Nanobody design against a TfoX N-terminal domain protein

The target was a TfoX N-terminal domain-containing protein from Hyphomicrobiales, and the sequence used may be one domain of it. The site combined a helical face, neighboring loops and the lysine-rich C-terminal tail.

Target sequence: MTARKPTSAAPEAETRLYAAAVAATEGCELKGATMPYTSINGNMYSFLDKNGVVAIRLGEAERVELGQIGGEPYVHESGAAMKEYMSLPSSILADGKSAAGWLTRSLAFAATLKPKATARSKKA

Starting nanobody (VHH): EVQLVESGGGLVQAGESLRLSCAASGSISRIYAMGWYRQPPGKQREGVAAITGDGYTHYAESVKGRFAISKANAKNTVYLQMNSLRPEDTAVYYCKVISRNDDYWGQGTQVTVSS

In silico complex, binder last:
Amino acid sequence: MTARKPTSAAPEAETRLYAAAVAATEGCELKGATMPYTSINGNMYSFLDKNGVVAIRLGEAERVELGQIGGEPYVHESGAAMKEYMSLPSSILADGKSAAGWLTRSLAFAATLKPKATARSKKA
Amino acid sequence: EVQLVESGGGLVQAGESLRLSCAASGSISRIYAMGWYRQPPGKQREGVAAITGDGYTHYAESVKGRFAISKANAKNTVYLQMNSLRPEDTAVYYCKVISRNDDYWGQGTQVTVSS
């Protein structure tokens, strides 16, 4: 058994799958070092936790839909529910096209949230 | 140099329609998403609708069923069809373009809905 490298908080397989899903999703940019995530307008909308769970922020209709196929409300380790976040089932994460489809839905939802604290971009 | 040209704003009566356009010109890298935002009088800017590069749309709850976002990729243009307008839709409407290299905000166009 090889010693685990000290550089990653999440399992390598889920890290590769999440990174691949983000790369396959137009308009999504992978951010973060130890906890990979995506954001738009200063609003985070997906991330990979230490246990290899991808959490994804969605509108209400999309949360219901994901729940019907195995998604669950995401709960932080402290027990706090994270508003609008669902776990992405591992079967969906493993299917890159399906994962990209859900990330697209998440991006569109997050783009309708109030822009946060980033300086106003270029005026054009 | 990138330019966003918003048009279609104005004064209308409740129940009427308006169509906003936002045309992006200049050297814009690949467009990832486009959206409409609004700032009502005395309030913070809020999201209205967004469309991704592959055409998926999402709407704020307050405008679902009344507003429709669309795009014309060949023209780098995003539209907002606003039907059944209400006085609470009164705001300055801004387009935003998210591209590979940069994000851009338009200058805004006023929409005023009288009762």

All structures and effects on binding were computed, not measured. Numbering is sequential along each chain and follows no antibody scheme.

In the starting model, CDR1 lay against target E26 and G27, and CDR2 covered the target helix from T104 to T112. CDR3 and the framework met target I40 and N41 and the tail. Each mutant was made from, and compared with, the best nanobody so far, called the reference.

The first mutant combined D54S, T57V and D102A. In CDR2, D54 and T57 had only grazed target T104 and A108, respectively, while D102 in CDR3 had formed a salt bridge with target K122. The mutant was predicted to bind far better and became the reference. S54 and V57 remained peripheral, and A102 still rested on K122. Elsewhere, binder R45 and A50 gained contacts with target P115 and A111, and binder S99 gained a backbone hydrogen bond to target R120. The salt bridge appeared dispensable, and the tail may have settled better, but no single substitution could be credited.

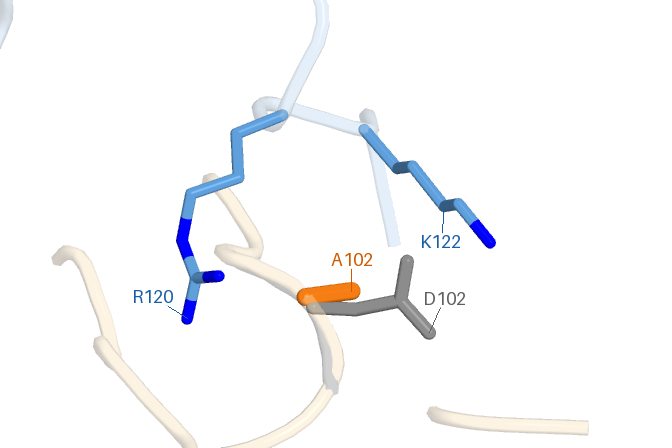
D102A is shown with target R120 and K122, with the old side chain gray, the new one orange and target residues blue. Here and below, any dashes link polar atoms that lie close in one sampled model; only those that persist from model to model count as bonds in the text.

Next came Y32H, Y56L and S99E. Y32 in CDR1 had lain against target E26 and G27, and S99 in CDR3 had bonded to target R120. Y56 in CDR2 had hydrogen-bonded to target E62 while covering T104, R105 and A108 on the helix. This set came out far behind in the prediction, and no reliable pose emerged. Leucine could not supply the tyrosine's hydrogen bond, which was one possible cause.

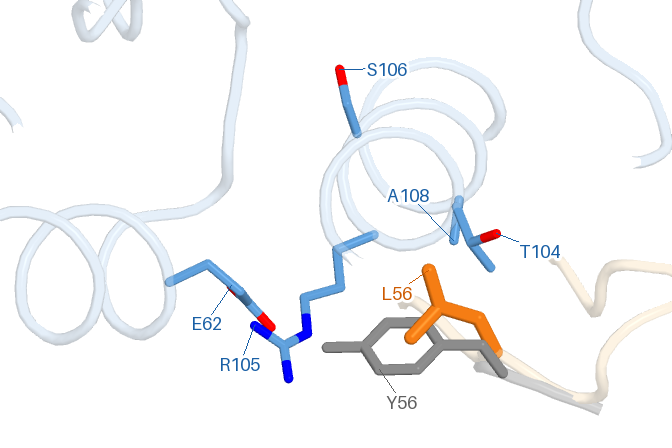
Y56L is overlaid on the reference pose near target E62, T104, R105 and A108.

Y32R and S99T changed the same tyrosine beside target E26 and G27 and the same serine beside target R120. The calculation favored the pair, and both were carried forward. R32 formed a salt bridge with target E29, hydrogen-bonded to the backbone of target G27 and S39, and touched target I40. T99 kept the backbone bond to R120. The arginine's polar contacts plausibly outweighed its closeness to the positive R120 and some lost packing by binder R30, R45 and T52, although its effect was not isolated.

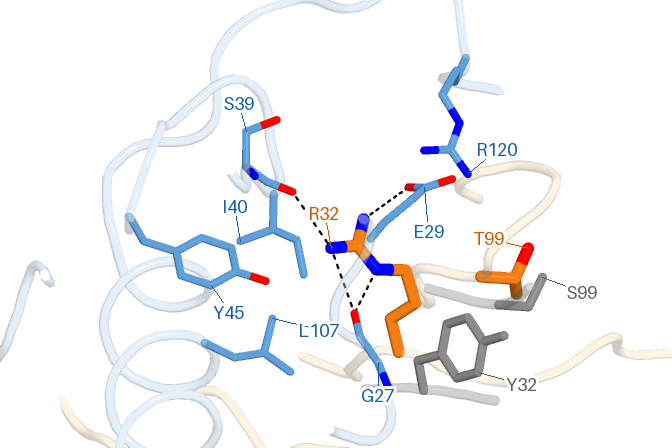
Y32R and S99T are shown with target G27, E29, S39, I40 and R120.

Another mutant carried Y56H, I98L and D103Y. Y56 had linked target E62 to the helical face. In CDR3, I98 had touched target I40, and D103 had made backbone-to-backbone hydrogen bonds with target R120 and K122. Predicted binding was much worse, and the nanobody could not be placed with confidence. Histidine may have been too short to reach E62, and either CDR3 change could have added strain.

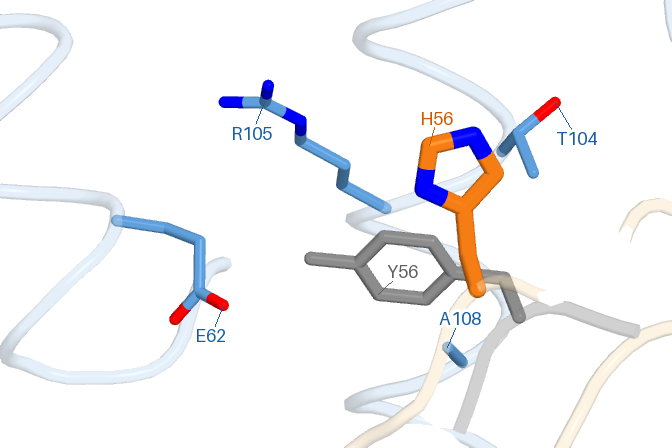
Y56H is shown beside target E62, T104, R105 and A108.

H58N was paired with I98E. H58 in CDR2 had rested on target A108, F109 and T112, with a backbone hydrogen bond to T112, and I98 had met target I40. The pair was strongly disfavored by the calculation, which left the pose uncertain. A carboxylate beside the nonpolar I40 was a likely liability, as was the loss of the ring against the helix.

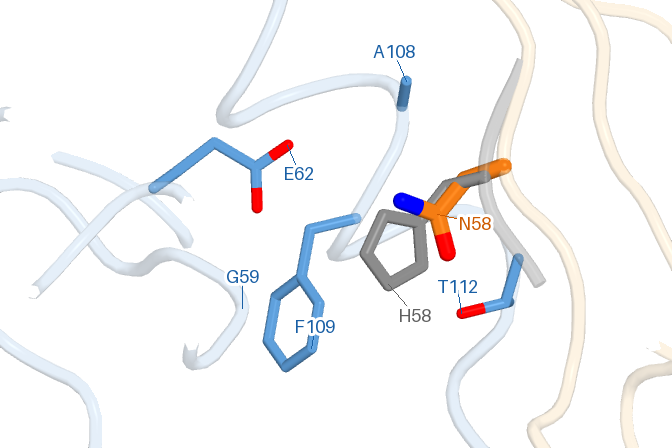
H58N is shown with target E62, A108, F109 and T112.

G53Q, V57I and Y104I followed. G53 and V57 in CDR2 had only brushed target E26 and A108, respectively, whereas Y104 in CDR3 had lain along target K122 and A124. Together the substitutions were expected to hurt binding greatly. With no dependable pose, the cause was unclear, though isoleucine lacked a flat ring for the tail and glutamine may not have fitted in place of glycine.

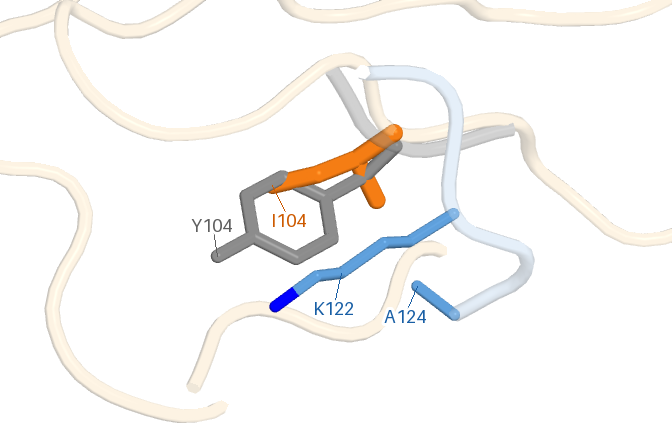
Y104I is overlaid on the reference pose beside target K122 and A124.

R32A, D103S and Y104D replaced the arginine paired with target E29 and two residues that had held the target tail between R120 and A124. The mutant fell far behind the reference in the prediction. Its pose shifted, leaving A32 just grazing target E26, and neither S103 nor D104 kept a steady contact. Binder I98 picked up target L107, but binder A50 and T52 lost contacts with the helix. Loosening the hold on both loop and tail probably allowed the shift.

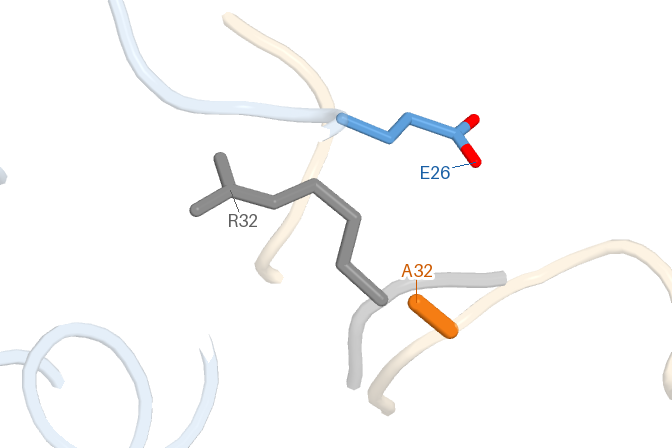
R32A is shown near target E26, with the reference nanobody overlaid on the mutant's pose.

In the mutant with R32L, R100W and D103Q, the arginine at target E29 was again replaced, along with two CDR3 residues that had made backbone hydrogen bonds to target R120. It was predicted to bind far worse and had no trustworthy pose. Leucine could not reproduce the polar contacts of R32, and the bulky tryptophan may have disturbed the pairing of CDR3 with the tail.

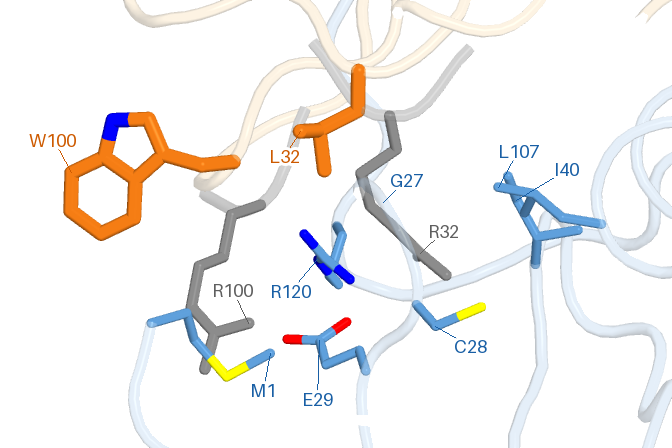
R32L and R100W are overlaid on the reference pose near target G27, E29, I40 and R120.

A50L, G53H and Y56L all fell within CDR2. A50 had touched target A111, G53 had skimmed target E26, and Y56 had bonded to target E62. The calculation disfavored the combination by a wide margin and gave no clear placement. Enlarging two small residues may have crowded the interface just as the tyrosine's hydrogen bond was removed.

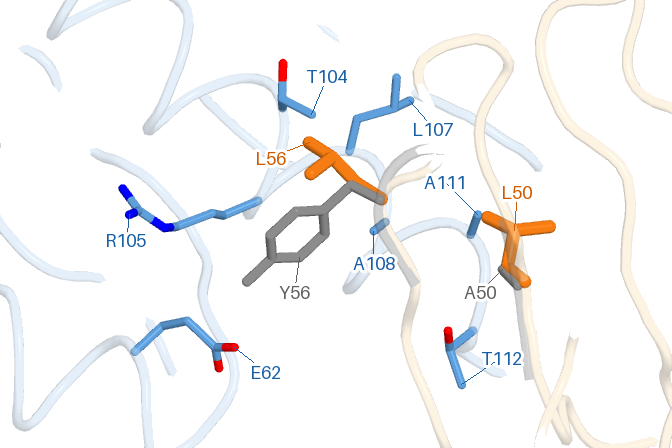
Y56L and A50L are overlaid on the reference pose with target E62, R105, A108 and A111.

A50L was also combined with Y56Q and H58M. Between them, the original residues had covered the target helix from T104 to T112. A large loss of binding was predicted, and the pose was unresolved. Flexible glutamine and methionine were probably poor replacements for two rings on this surface, though the leucine could also have been responsible.

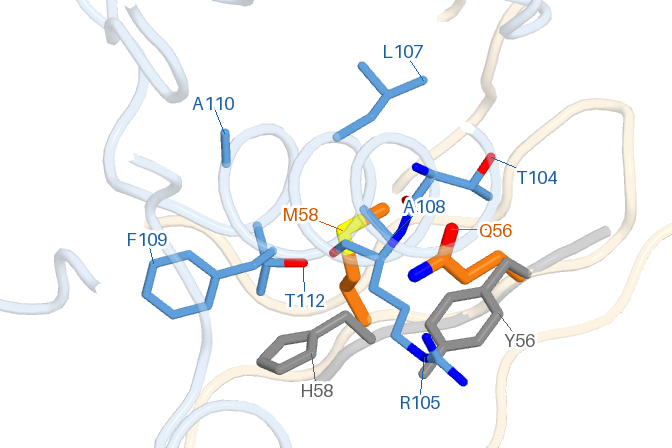
H58M and Y56Q are overlaid on the reference pose along target T104, R105, A108, F109 and T112.

The next set was A33T, Y56N and R100Y. A33 in CDR1 had lightly touched target I40 and A111, Y56 had reached target E62, and R100 had made a backbone bond to target R120. This mutant also finished far behind in the prediction, with no reliable contacts to inspect. Asparagine, though polar, probably lacked the reach and surface of tyrosine, while the roles of the other substitutions remained unknown.

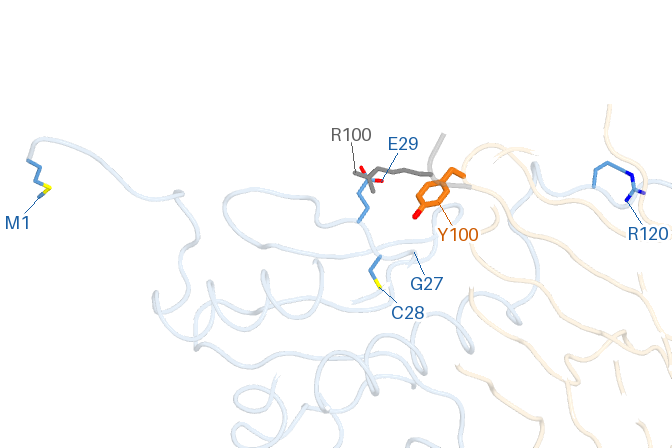
R100Y is shown with target G27, C28, E29 and R120.

A33L, G53S and Y56K altered two small residues in slight contact with the target, plus the tyrosine bonded to target E62. The set was heavily disfavored by the calculation. L33 gained packing against target L107 and A111, as did S53 against target E26. K56, however, lost the E62 bond and the contact with target A108, and brought a positive charge close to target R105. Binder R32 also let go of target S39 and I40. These costs apparently exceeded the value of the new packing.

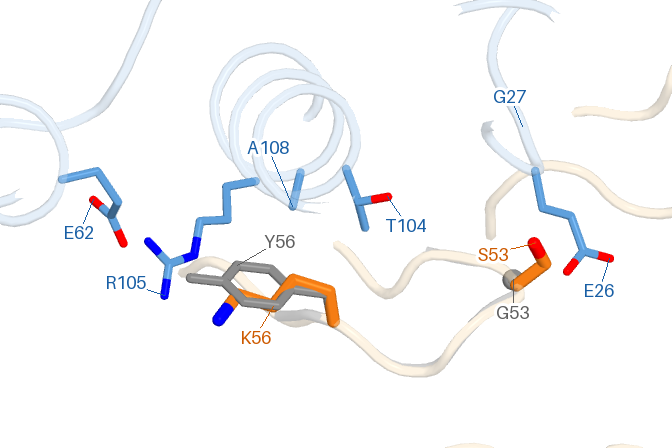
Y56K and G53S are shown with target E26, E62, T104, R105 and A108.

R32V and I98V shortened two side chains that had both touched target I40, the arginine also pairing with target E29. The changes were expected to hurt binding substantially, and the model found no convincing pose. The valines may have been too short to reach the target loops.

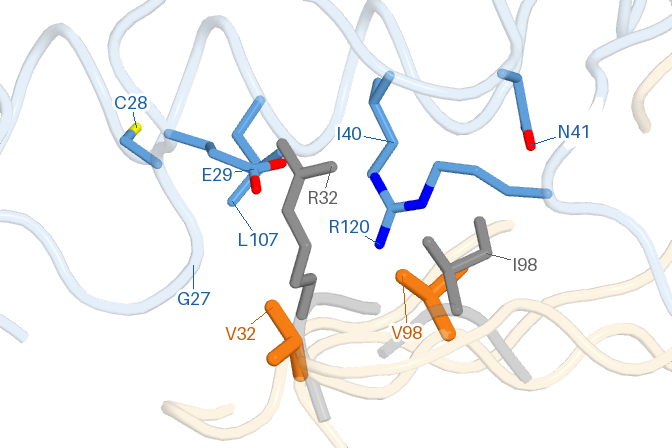
R32V and I98V are overlaid on the reference pose near target G27, E29, I40 and N41.

R30W, A50W and H58V were tried together. R30 in CDR1 had no steady contact in the reference, while A50 had sat against target A111 and H58 against target A108, F109 and T112. Predicted binding dropped sharply, and the arrangement of the complex was uncertain. Tryptophan at position 50 may have held the helix away, and valine offered less surface than histidine.

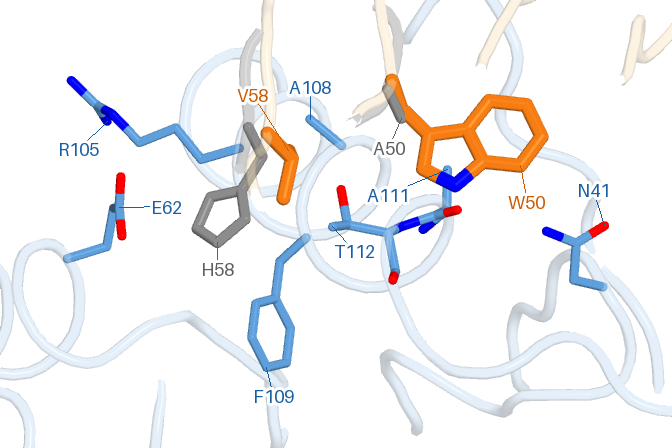
H58V and A50W are overlaid on the reference pose with target A108, F109, A111 and T112.

A50N and H58M changed only those two CDR2 residues, which had faced the target helix from A108 to T112. The pair came out far behind in the prediction, again without a dependable pose. Since binder Y56 was intact, the result suggested that the small alanine, the histidine ring or both mattered independently of it.

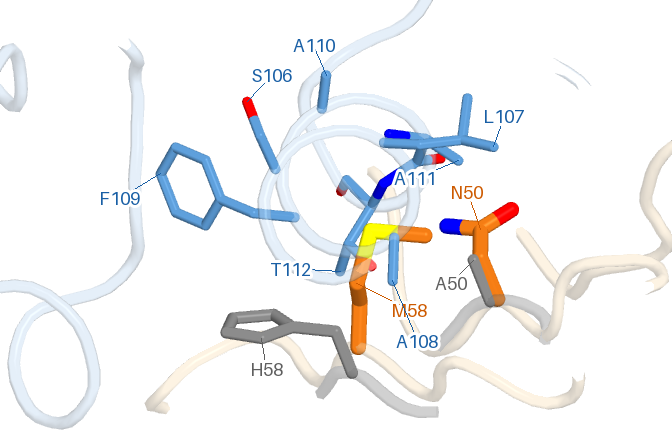
H58M and A50N are overlaid on the reference pose beside target L107, A108, F109, A111 and T112.

R32Y, I98F and R100S restored the starting tyrosine in CDR1 and altered two CDR3 residues. R32 had paired with target E29, I98 had touched target I40, and R100 had made a backbone bond to target R120. This mutant was predicted to bind better and became the reference. Y32 lay against target E26, G27 and L107, F98 met both I40 and N41 of the target, and S100 kept the backbone bond. Binder D103 gained a salt bridge with R120, and binder K96 a hydrogen bond to target S121. Binder T52 traded target L107 for T104, and binder A50 lost its packing against target A111. The phenyl ring may have filled the space by the loop more fully, and removing two arginines may have eased repulsion near R120, but these effects could not be separated.

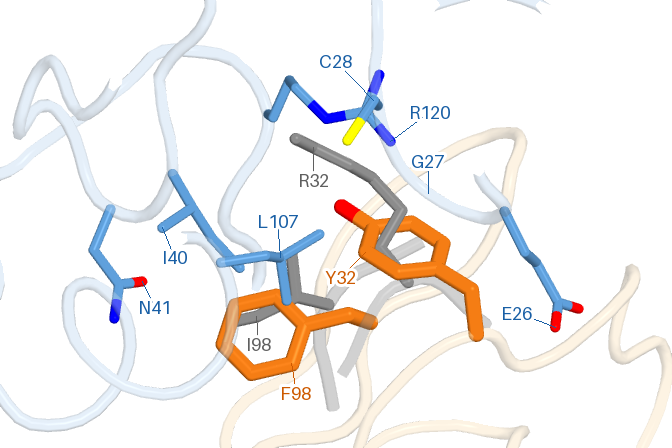
R32Y and I98F are shown with target E26, G27, I40, N41 and L107.

D103Y and Y104Q were made on this new reference. D103 had held target R120 by a salt bridge and both R120 and K122 through the backbone, while Y104 had rested on target K122 and A124. The calculation strongly disfavored the mutant and could not place it reliably. Losing the acid, the neighboring ring or both probably weakened the hold on the basic tail.

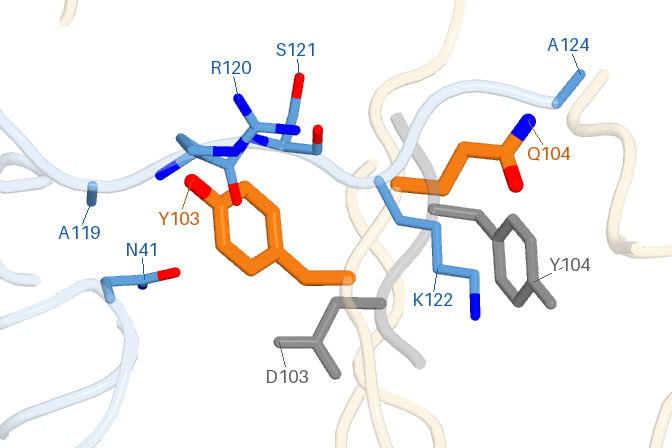
D103Y and Y104Q are shown with target R120, S121, K122 and A124.

The best design overall carried D54S, T57V, I98F, S99T, R100S and D102A, with position 32 back at tyrosine. It was predicted to bind far better than the starting nanobody, and its interface was modelled with confidence.

Final sequence: EVQLVESGGGLVQAGESLRLSCAASGSISRIYAMGWYRQPPGKQREGVAAITGSGYVHYAESVKGRFAISKANAKNTVYLQMNSLRPEDTAVYYCKVFTSNADYWGQGTQVTVSS

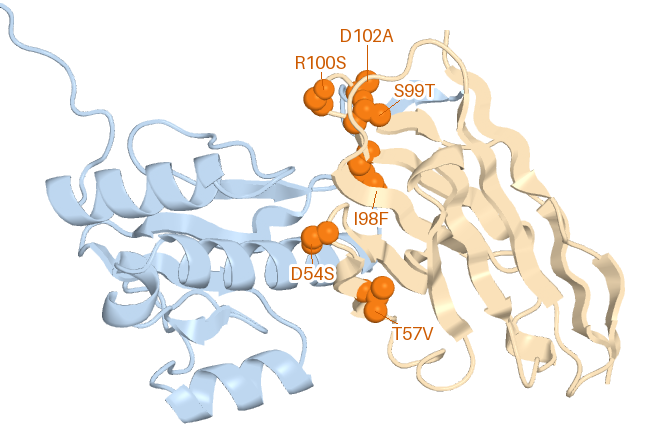
The whole final complex is shown with the target pale blue, the nanobody pale orange and the side chains that differ from the start as orange spheres.

Taken together, the predictions favored a binder that held the helix, loops and tail at once. On the helix they favored binder Y56, with its hydrogen bond to target E62, and the ring of binder H58. At the loops they favored tyrosine or arginine at binder position 32 and a large nonpolar residue at 98, phenylalanine in the best design. Along the tail they favored an acidic D103 and an aromatic Y104 on the binder, with backbone hydrogen bonds from positions 99, 100, 103 and 105 and small neutral side chains at 99, 100 and 102. Binder Y37, K96 and W105 also carried the modelled interface but were never varied.

The predictions disfavored every mutant that replaced binder Y56, H58, D103 or Y104, or enlarged A33, A50 or G53. They also argued against a positive charge near target R105, an acid beside target I40, and aliphatic residues at binder position 32. Because substitutions always came in groups, each of these preferences remained an inference from combinations.